# Tuning a minibinder against flavin-dependent thymidylate synthase

The surface this binder covered on bacterial flavin-dependent thymidylate synthase combined an arginine-bearing helix, a neighbouring loop and a patch near the C-terminus. All structures and binding outcomes here were computed, not measured.

Target sequence: MLKVTLLASTPDATAVVATAAHRCVSLDDAEHYLLDTDPLKQAAVVRRAVGMGHTSVLEHASFTFDISGVSRSLSHQLVRFRIASFSQLSQRYVTGPFGYVTPPSIENDNGFHELYIDLMERIEQVYQTGIDKGIPAEDARFVLPNATETALIATVNARELHHWFNLRCCTHAQWEIRDMANKILDLVKKREPVLFEIAGPSCVGGTCPEGARGCGLIPK

Starting binder, 63 residues: MTRREYMRLMAPEVLEVMADEVEELGDRVLPAGIEDLRQVLENYIDPDSELARRVRAILRRYQ

Computed backbone of the complex, before any changes:
């Protein structure tokens, strides 16, 4: 089962981002501003920066997640985001039964679902046979499918997270990465509501970038 | 929402805080801060409002 856990984030992240935005417009001492400025004023400074498009200040807030129960197919999509750090479970050292992800489209097709499960069981038997015969795990893993379950740690700044949500929270995104993106969105909105109050798919706040081909579901 | 729609929603509260900051900073505010204040006023605030009058008075000091 896909699981996302927020492990760590920049302490006082809204205050840090507000300080960065304030630095752009002021000769004030940054430490004095950070420590002594009213949090409500800091929130307004962040809202100004976001609203005016000065979003680089969001890069000063960082979030670290554990992401597990995801397919290797998802991990190949995710690591293409260049402004993030990833540490992924290495299959070179994994022994024992492999887990796998079943897409809803397969789960909902009784005939194909049965074939899928039968195949996964055969793959597990072959993989375990190879391990038992002493084939190195890094070679035996060649039998494992794209559906193979994996896990990774991801560290991502708030600006890049806004980009992830714009791309992956849309109903046109692939179901697995969309589910992950929505779980991350819920976690960061709870942790840092000011930083993420307008975050979501590209259509949040009105216009679907797909136009007439849109899904018709424009969140607010 | 778009950044423009978001700013329209938040602009009165945002502009009041910006105006307070500029008054407190005095000579320590940078030209970018004055331009931000002007842009929010011009693009998002009812020009006949008391807030608009206050902000215009502030801006006159930086001409």
């Amino acid at each position: 089962m896909l699981k996302v856990t927020l492990l760590a984030s920049t302490p006082d992240a809204t205050a840090v981002v507000a300080t960065a935005a304030h630095r752009c417009v002021s000769l004030d001492d940054a430490e004095h501003y950070l420590l002594d400025t009213d949090p409500l004023k800091q929130a307004a400074v962040v809202r100004r920066a976001v609203g005016m498009g000065h979003t680089s200040v969001l890069e000063h807030a960082s979030f670290t997640f554990d992401i597990s129960g995801v397919s290797r197919s998802l991990s190949h999509q995710l690591v293409r985001f260049r402004i993030a750090s990833f540490s992924q479970l290495s299959q070179r050292y994994v022994t024992g039964p492999f887990g796998y992800v079943t897409p809803p489209s397969i789960e909902n097709d009784n005939g194909f679902h049965e074939l899928y499960i039968d195949l996964m069981e055969r793959i597990e038997q072959v993989y375990q046979t190879g391990i038992d015969k002493g084939i190195p795990a890094e070679d035996a893993r060649f039998v494992l499918p794209n559906a193979t379950e994996t896990a990774l740690i991801a560290t991502v700044n708030a600006r890049e997270l806004h980009h992830w949500f714009n791309l992956r929270c849309c109903t046109h995104a692939q179901w697995e990465i969309r589910d992950m993106a929505n779980k991350i969105l819920d976690l960061v909105k709870k942790r840092e509501p000011v930083l993420f109050e307008i975050a979501g798919p590209s259509c949040v706040g009105g216009t679907c970038p797909e136009g007439a081909r849109g899904c018709g579901l424009i969140p607010k | 929402m778009t950044r423009r729609e978001y700013m329209r929603l938040m602009a009165p509260e945002v502009l009041e805080v910006m105006a307070d900051e500029v008054e407190e900073l005095g000579d320590r505010v940078l030209p970018a801060g004055i331009e931000d204040l002007r842009q929010v006023l011009e693009n998002y605030i009812d020009p006949d409002s008391e807030l608009a009058r206050r902000v215009r008075a502030i801006l006159r000091r930086y001409q």

The binder's first helix lay along target Lys41 to Gly53, its following loop met target Val25 to Asp28, and its second helix rested on target Met52. Each candidate was built from the reference, meaning the best design so far. Mutations always refer to the binder.

## 1. p.Met1Asp

Met1, at the binder's tip, only grazed target Ile198, Val204 and Gly205. When p.Met1Asp went into the binder, predicted affinity fell sharply, and no reliable bound arrangement emerged. A carboxylate may have suited this nonpolar patch poorly, but such light contacts hardly explained the size of the drop.

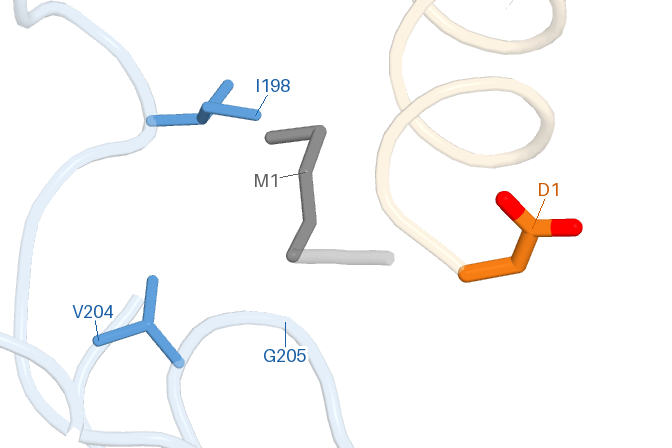
p.Met1Asp overlaid on the reference pose, with the old side chain gray, the new one orange and target Ile198, Val204 and Gly205 blue. The close-ups each come from a single predicted structure, whose polar contacts are dashed; the text follows the consensus of the predictions, so the two can differ.

## 2. p.Glu13Ala, p.Leu30Asn, p.Asp36Glu

Glu13 in the first helix had no steady partner, and Asp36 in the second touched target Met52. Loop residue Leu30 lay against target Val25, Ser26 and Leu27, with a backbone hydrogen bond to Val25. These mutations weakened predicted binding and left the docking uncertain. Swapping a greasy leucine for polar asparagine was a plausible cause, though not isolated.

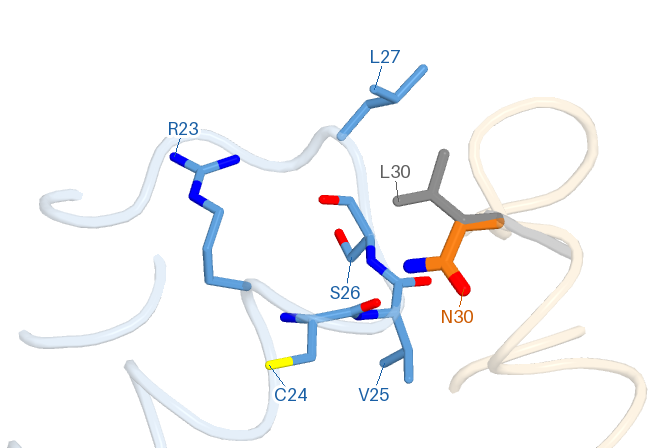
p.Leu30Asn overlaid on the reference pose beside target Arg23 to Leu27.

## 3. p.Val40Ile

Val40 in the second helix leaned on target Met52. With p.Val40Ile introduced, computed affinity rose substantially, and this became the reference.

Ile40 kept that contact. Binder Met7 now also reached Met52, while Val14 touched target Arg47 and Glu13 formed a salt bridge with it. The extra methylene probably filled space beside the methionine and helped seat both helices.

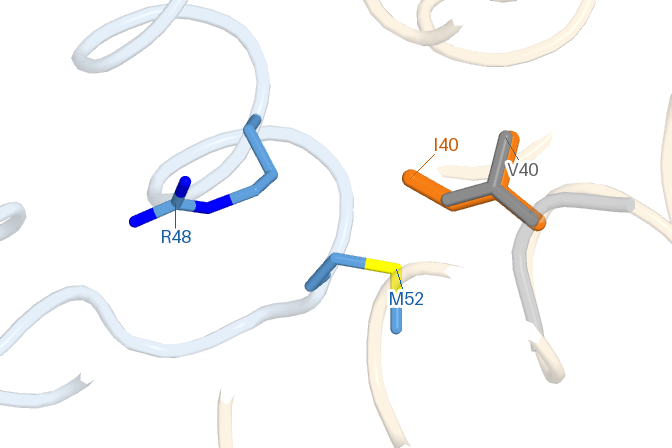
p.Val40Ile with target Arg48 and Met52.

## 4. p.Tyr6Ile, p.Arg28His, p.Leu30Phe

Tyr6 in the first helix nestled among target Arg47, Val50, Gly51, Glu197 and Ile198, hydrogen-bonding to Glu197. In the loop, Arg28 held target Leu27 and paired with Asp28, while Leu30 covered Val25 to Leu27.

My guess from the modelling was that this trio greatly weakened binding. No convincing complex formed. Isoleucine lacked tyrosine's ring and hydroxyl, histidine lacked arginine's dependable charge, and phenylalanine was bulkier than leucine, so any could have contributed.

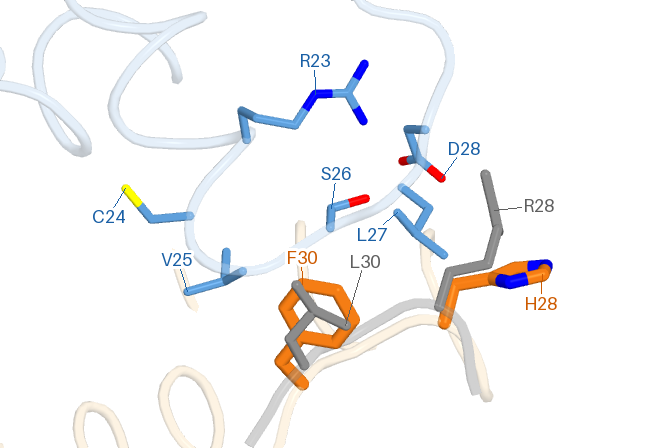
p.Leu30Phe and p.Arg28His with target Arg23 to Asp28.

## 5. p.Glu13Ala, p.Val14Ser, p.Glu21Asp

Along the first helix, Glu13 paired with target Arg47, Val14 sat against Arg47 and Arg48, and Glu21 brushed His22, Tyr33, Val45 and Arg48. With these three in the binder, the prediction was a far poorer binder than the reference, with no settled placement. Arginines offer both charged tips and hydrocarbon stems, and the shorter side chains presumably gave up contact with both.

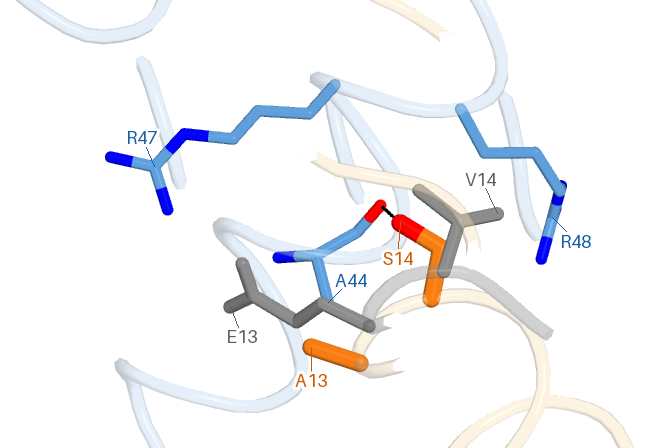
p.Val14Ser and p.Glu13Ala with target Ala44, Arg47 and Arg48.

## 6. p.Met18Phe, p.Gln39Phe

Met18 in the first helix touched target Arg48, and Gln39 in the second touched Met52. When both phenylalanines went in, predicted affinity rose, and the pair was carried forward.

Each ring kept its predecessor's partner. Binder Glu21 replaced Asp36 in a salt bridge with Arg48, and Leu25 gained contacts with target His22 and Ser26. Aromatic faces commonly suit arginine and methionine, although either mutation could have supplied the gain.

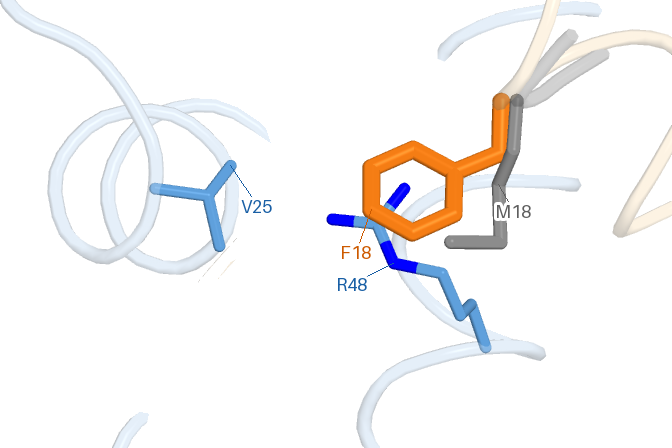
p.Met18Phe with target Val25 and Arg48.

## 7. p.Met10Asp, p.Arg28His

Met10 in the first helix rested on target Arg47, and Arg28 bridged to target Asp28. Together, p.Met10Asp and p.Arg28His weakened modelled binding severely.

Asp10 formed a salt bridge with Arg47 but also sat near the like-charged target Glu197. His28 kept the Leu27 contacts, yet offered Asp28 only a hydrogen bond. Repulsion and the lost loop charge pair probably outweighed the new bridge and binder Glu21's added contacts with target His22.

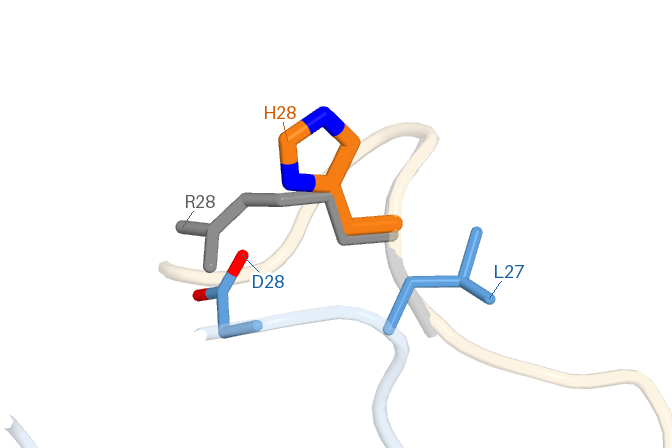
p.Arg28His with target Leu27 and Asp28.

## 8. p.Leu30Phe, p.Ala32Gly, p.Asp36Ser

Leu30 gripped the target's Val25 to Leu27 stretch. In the second helix, Ala32 skimmed target Cys24 and Val25, and Asp36 touched Met52. With these mutations introduced, expected affinity fell steeply and no dependable pose remained. Phenylalanine may have crowded the loop, glycine may have loosened the helix, and serine offered Met52 less surface.

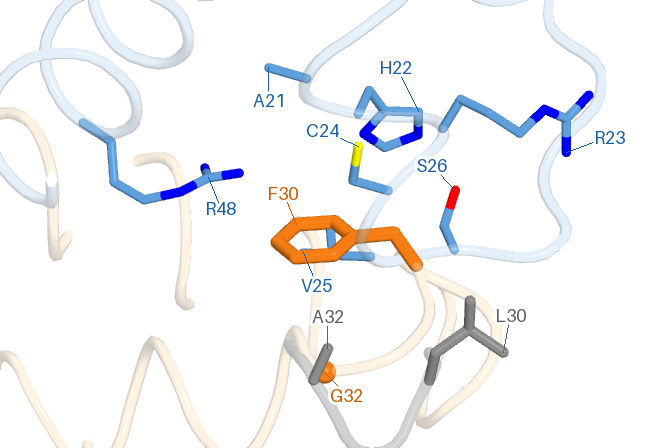
p.Leu30Phe and p.Ala32Gly overlaid on the reference pose near target Ala21 to Ser26 and Arg48.

## 9. p.Arg3Leu, p.Met7Leu, p.Asp36Phe

Early in the first helix, Arg3 lay over target Gly51 and Gly53, and Met7 over Gly51. Asp36 still met target Met52. My reading of the prediction was that these mutations badly weakened binding, and the binder found no trustworthy position. Glycines expose flat backbone, which long, flexible side chains may have followed better than branched leucines. A ring at 36 might also have been too bulky.

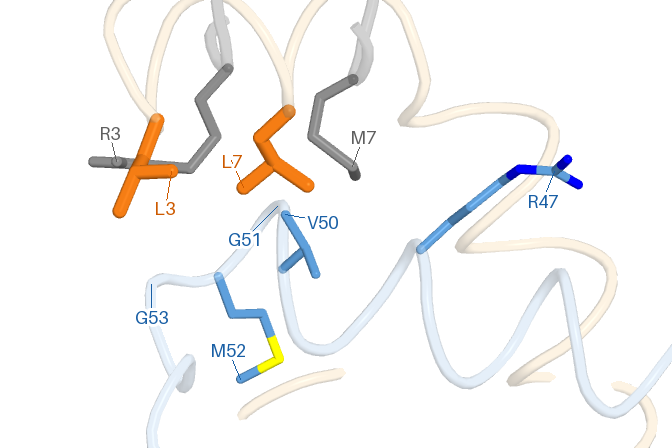
p.Arg3Leu and p.Met7Leu with target Arg47 and Val50 to Gly53.

## 10. p.Ala32Ser, p.Asp36Glu

Ala32 made only glancing contact with target Cys24 and Val25, and Asp36 lay against Met52. This pair in the binder gave a likely better binder than the reference, and was kept.

Ser32 hydrogen-bonded to the Cys24 backbone. Glu36 retained Met52, hydrogen-bonded to target His54 and took over the Arg48 salt bridge from binder Glu21. Both mutations seemed to bring polar groups within reach of partners. Glu36 had also appeared in candidate 2, suggesting that its companions caused that loss.

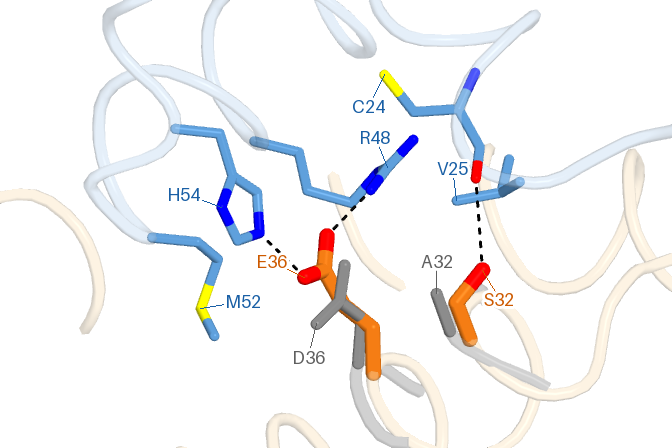
p.Asp36Glu and p.Ala32Ser with target Cys24, Val25, Arg48, Met52 and His54.

## 11. p.Tyr6Phe, p.Glu13Arg, p.Leu30Ile

Tyr6 hydrogen-bonded to target Glu197, Glu13 paired with Arg47, and Leu30 lay along Val25 to Leu27. When these mutations went in, computed affinity dropped a long way, without a credible complex. The set removed a hydroxyl, placed positive charge near Arg47 and moved a side-chain branch next to the loop backbone. Each was a reasonable suspect.

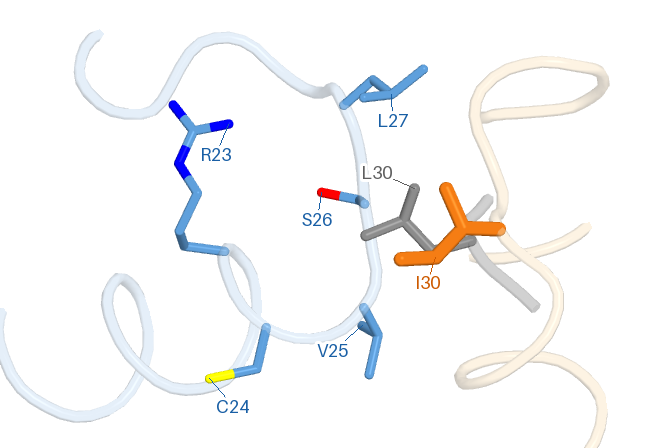
p.Leu30Ile overlaid on the reference pose beside target Arg23 to Leu27.

## 12. p.Met7Arg, p.Leu25Gln

Met7 covered target Gly51 and Met52, while Leu25, ending the first helix, touched His22, Ser26 and Asp28. The two mutations weakened predicted binding.

The binder shifted, leaving Arg7 without a steady partner. Gln25 hydrogen-bonded to Ser26 and touched Asp28, but binder Tyr6 lost target Arg47, Val50 and its Glu197 hydrogen bond. New contacts from binder Glu5 and Leu9 apparently did not compensate. Charge at 7 may have unseated the helix.

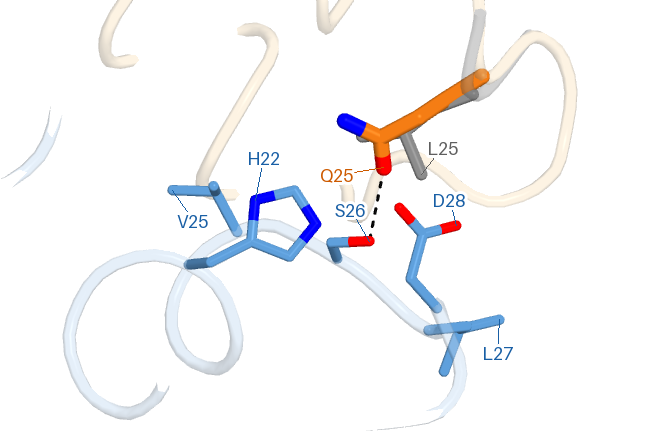
p.Leu25Gln with target His22 and Val25 to Asp28.

## 13. p.Phe39Glu

Phe39 in the second helix rested on target Met52. With p.Phe39Glu introduced, modelled affinity held about steady, and the reference stayed. Glu39 still touched Met52, presumably through its methylenes. A ring therefore seemed unnecessary here, hinting that Phe18 had mattered more in candidate 6.

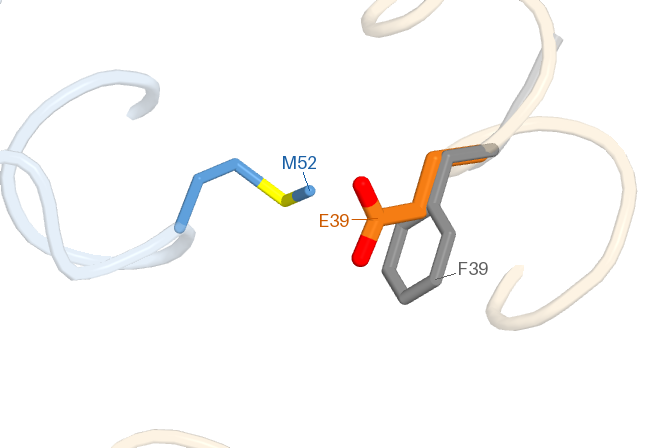
p.Phe39Glu with target Met52.

## 14. p.Leu25Lys, p.Leu30Ile

Leu25 contacted target His22, Ser26 and Asp28, and Leu30 held Val25 to Leu27. My guess from the model was that this pair weakened binding drastically.

The binder moved, placing Lys25 near the like-charged target Lys41 and Ile30 against target His32. Despite new contacts along the first helix, Phe18 left target Arg48, and Arg28 lost its backbone bond and salt bridge. Disturbing both leucines probably released the binder's loop.

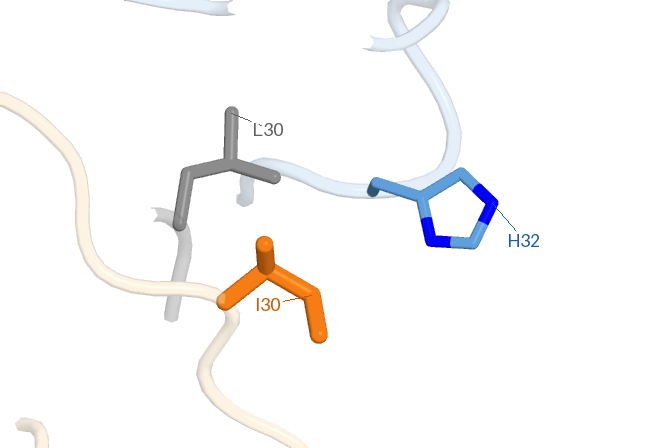
p.Leu30Ile near target His32, with the old binder laid onto the new pose.

## 15. p.Phe18Gln, p.Phe39Gln

Phe18 lay against target Arg48, and Phe39 against Met52. Two glutamines in the binder made it likely a much poorer binder than the reference, with no well-defined docking. Position 39 had already accommodated glutamine and glutamate, so losing the hydrophobic cover at 18 was the likelier cause.

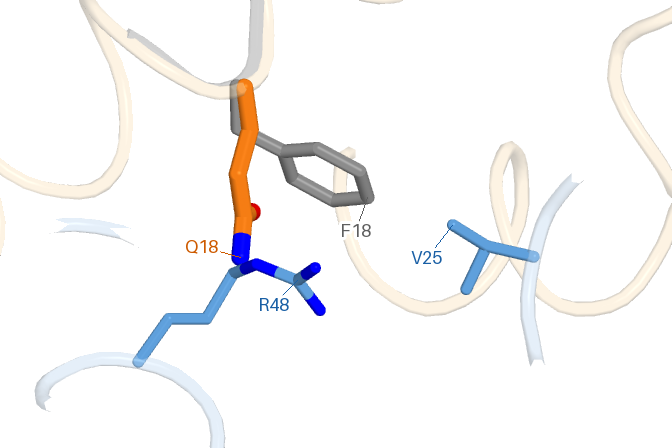
p.Phe18Gln overlaid on the reference pose with target Val25 and Arg48.

## 16. p.Met10Trp, p.Glu13Tyr, p.Leu37Met

Met10 touched target Arg47, Glu13 paired with it, and Leu37 in the second helix had no steady target contact. When these three went in, predicted affinity rose, giving a new reference.

Trp10 lay against Arg47. Tyr13 gave up the salt bridge but touched target Ala44 and hydrogen-bonded to the Leu40 backbone, while Met37 stayed off the interface. Binder Met7 gained target Arg48, although Leu25 lost His22 and Ser26, and Glu36 fitted less closely against His54. Broader aromatic coverage plausibly helped, but no mutation was isolated.

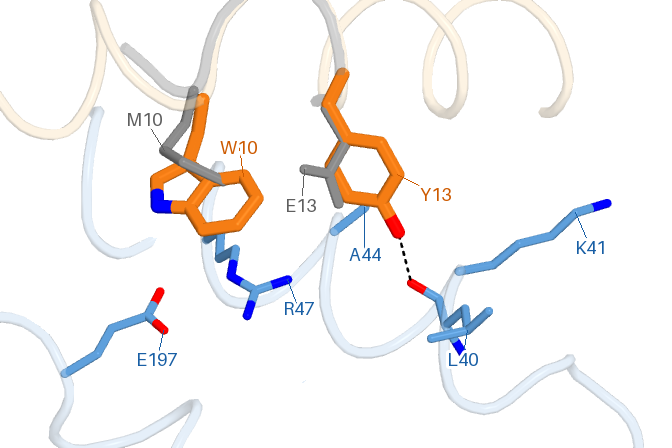
p.Glu13Tyr and p.Met10Trp with target Leu40, Lys41, Ala44, Arg47 and Glu197.

## What the predictions favored

Candidate 16 was the best overall, with a confidently modelled interface and far stronger predicted binding than the start. It carried p.Met10Trp, p.Glu13Tyr, p.Met18Phe, p.Ala32Ser, p.Asp36Glu, p.Leu37Met, p.Gln39Phe and p.Val40Ile.

Final binder: MTRREYMRLWAPYVLEVFADEVEELGDRVLPSGIEEMRFILENYIDPDSELARRVRAILRRYQ

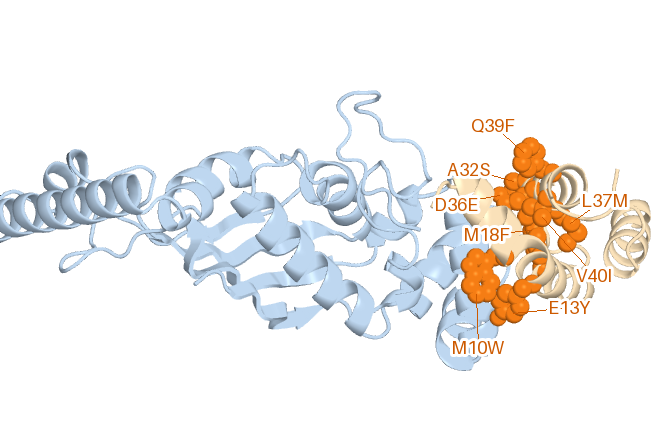
The final complex, with the target pale blue, the binder pale orange and side chains differing from the start as orange spheres.

The predictions favored hydrophobic cover over target Arg47, Arg48, Gly51 and Met52, supplied by binder Met7, Trp10, Val14, Phe18 and Ile40. Isoleucine at 40 was the only gain traced to a single mutation, while nearby position 39 tolerated both a ring and an acid.

Around that core, they favored polar groups with specific partners: binder Tyr6 with target Glu197, Tyr13 with the Leu40 backbone, Ser32 with the Cys24 backbone, and Glu36 with Arg48 and His54. In the binder's loop, they favored Arg28 facing target Asp28 and Leu30 along Val25 to Leu27.

They disfavored aspartate at binder position 1. On the weaker evidence of combined mutations, they also argued against an acid at 10, positive charge at 7, 13 or 25, polar residues at 14 or 18, and replacing Tyr6, Arg28 or Leu30, even with similar side chains.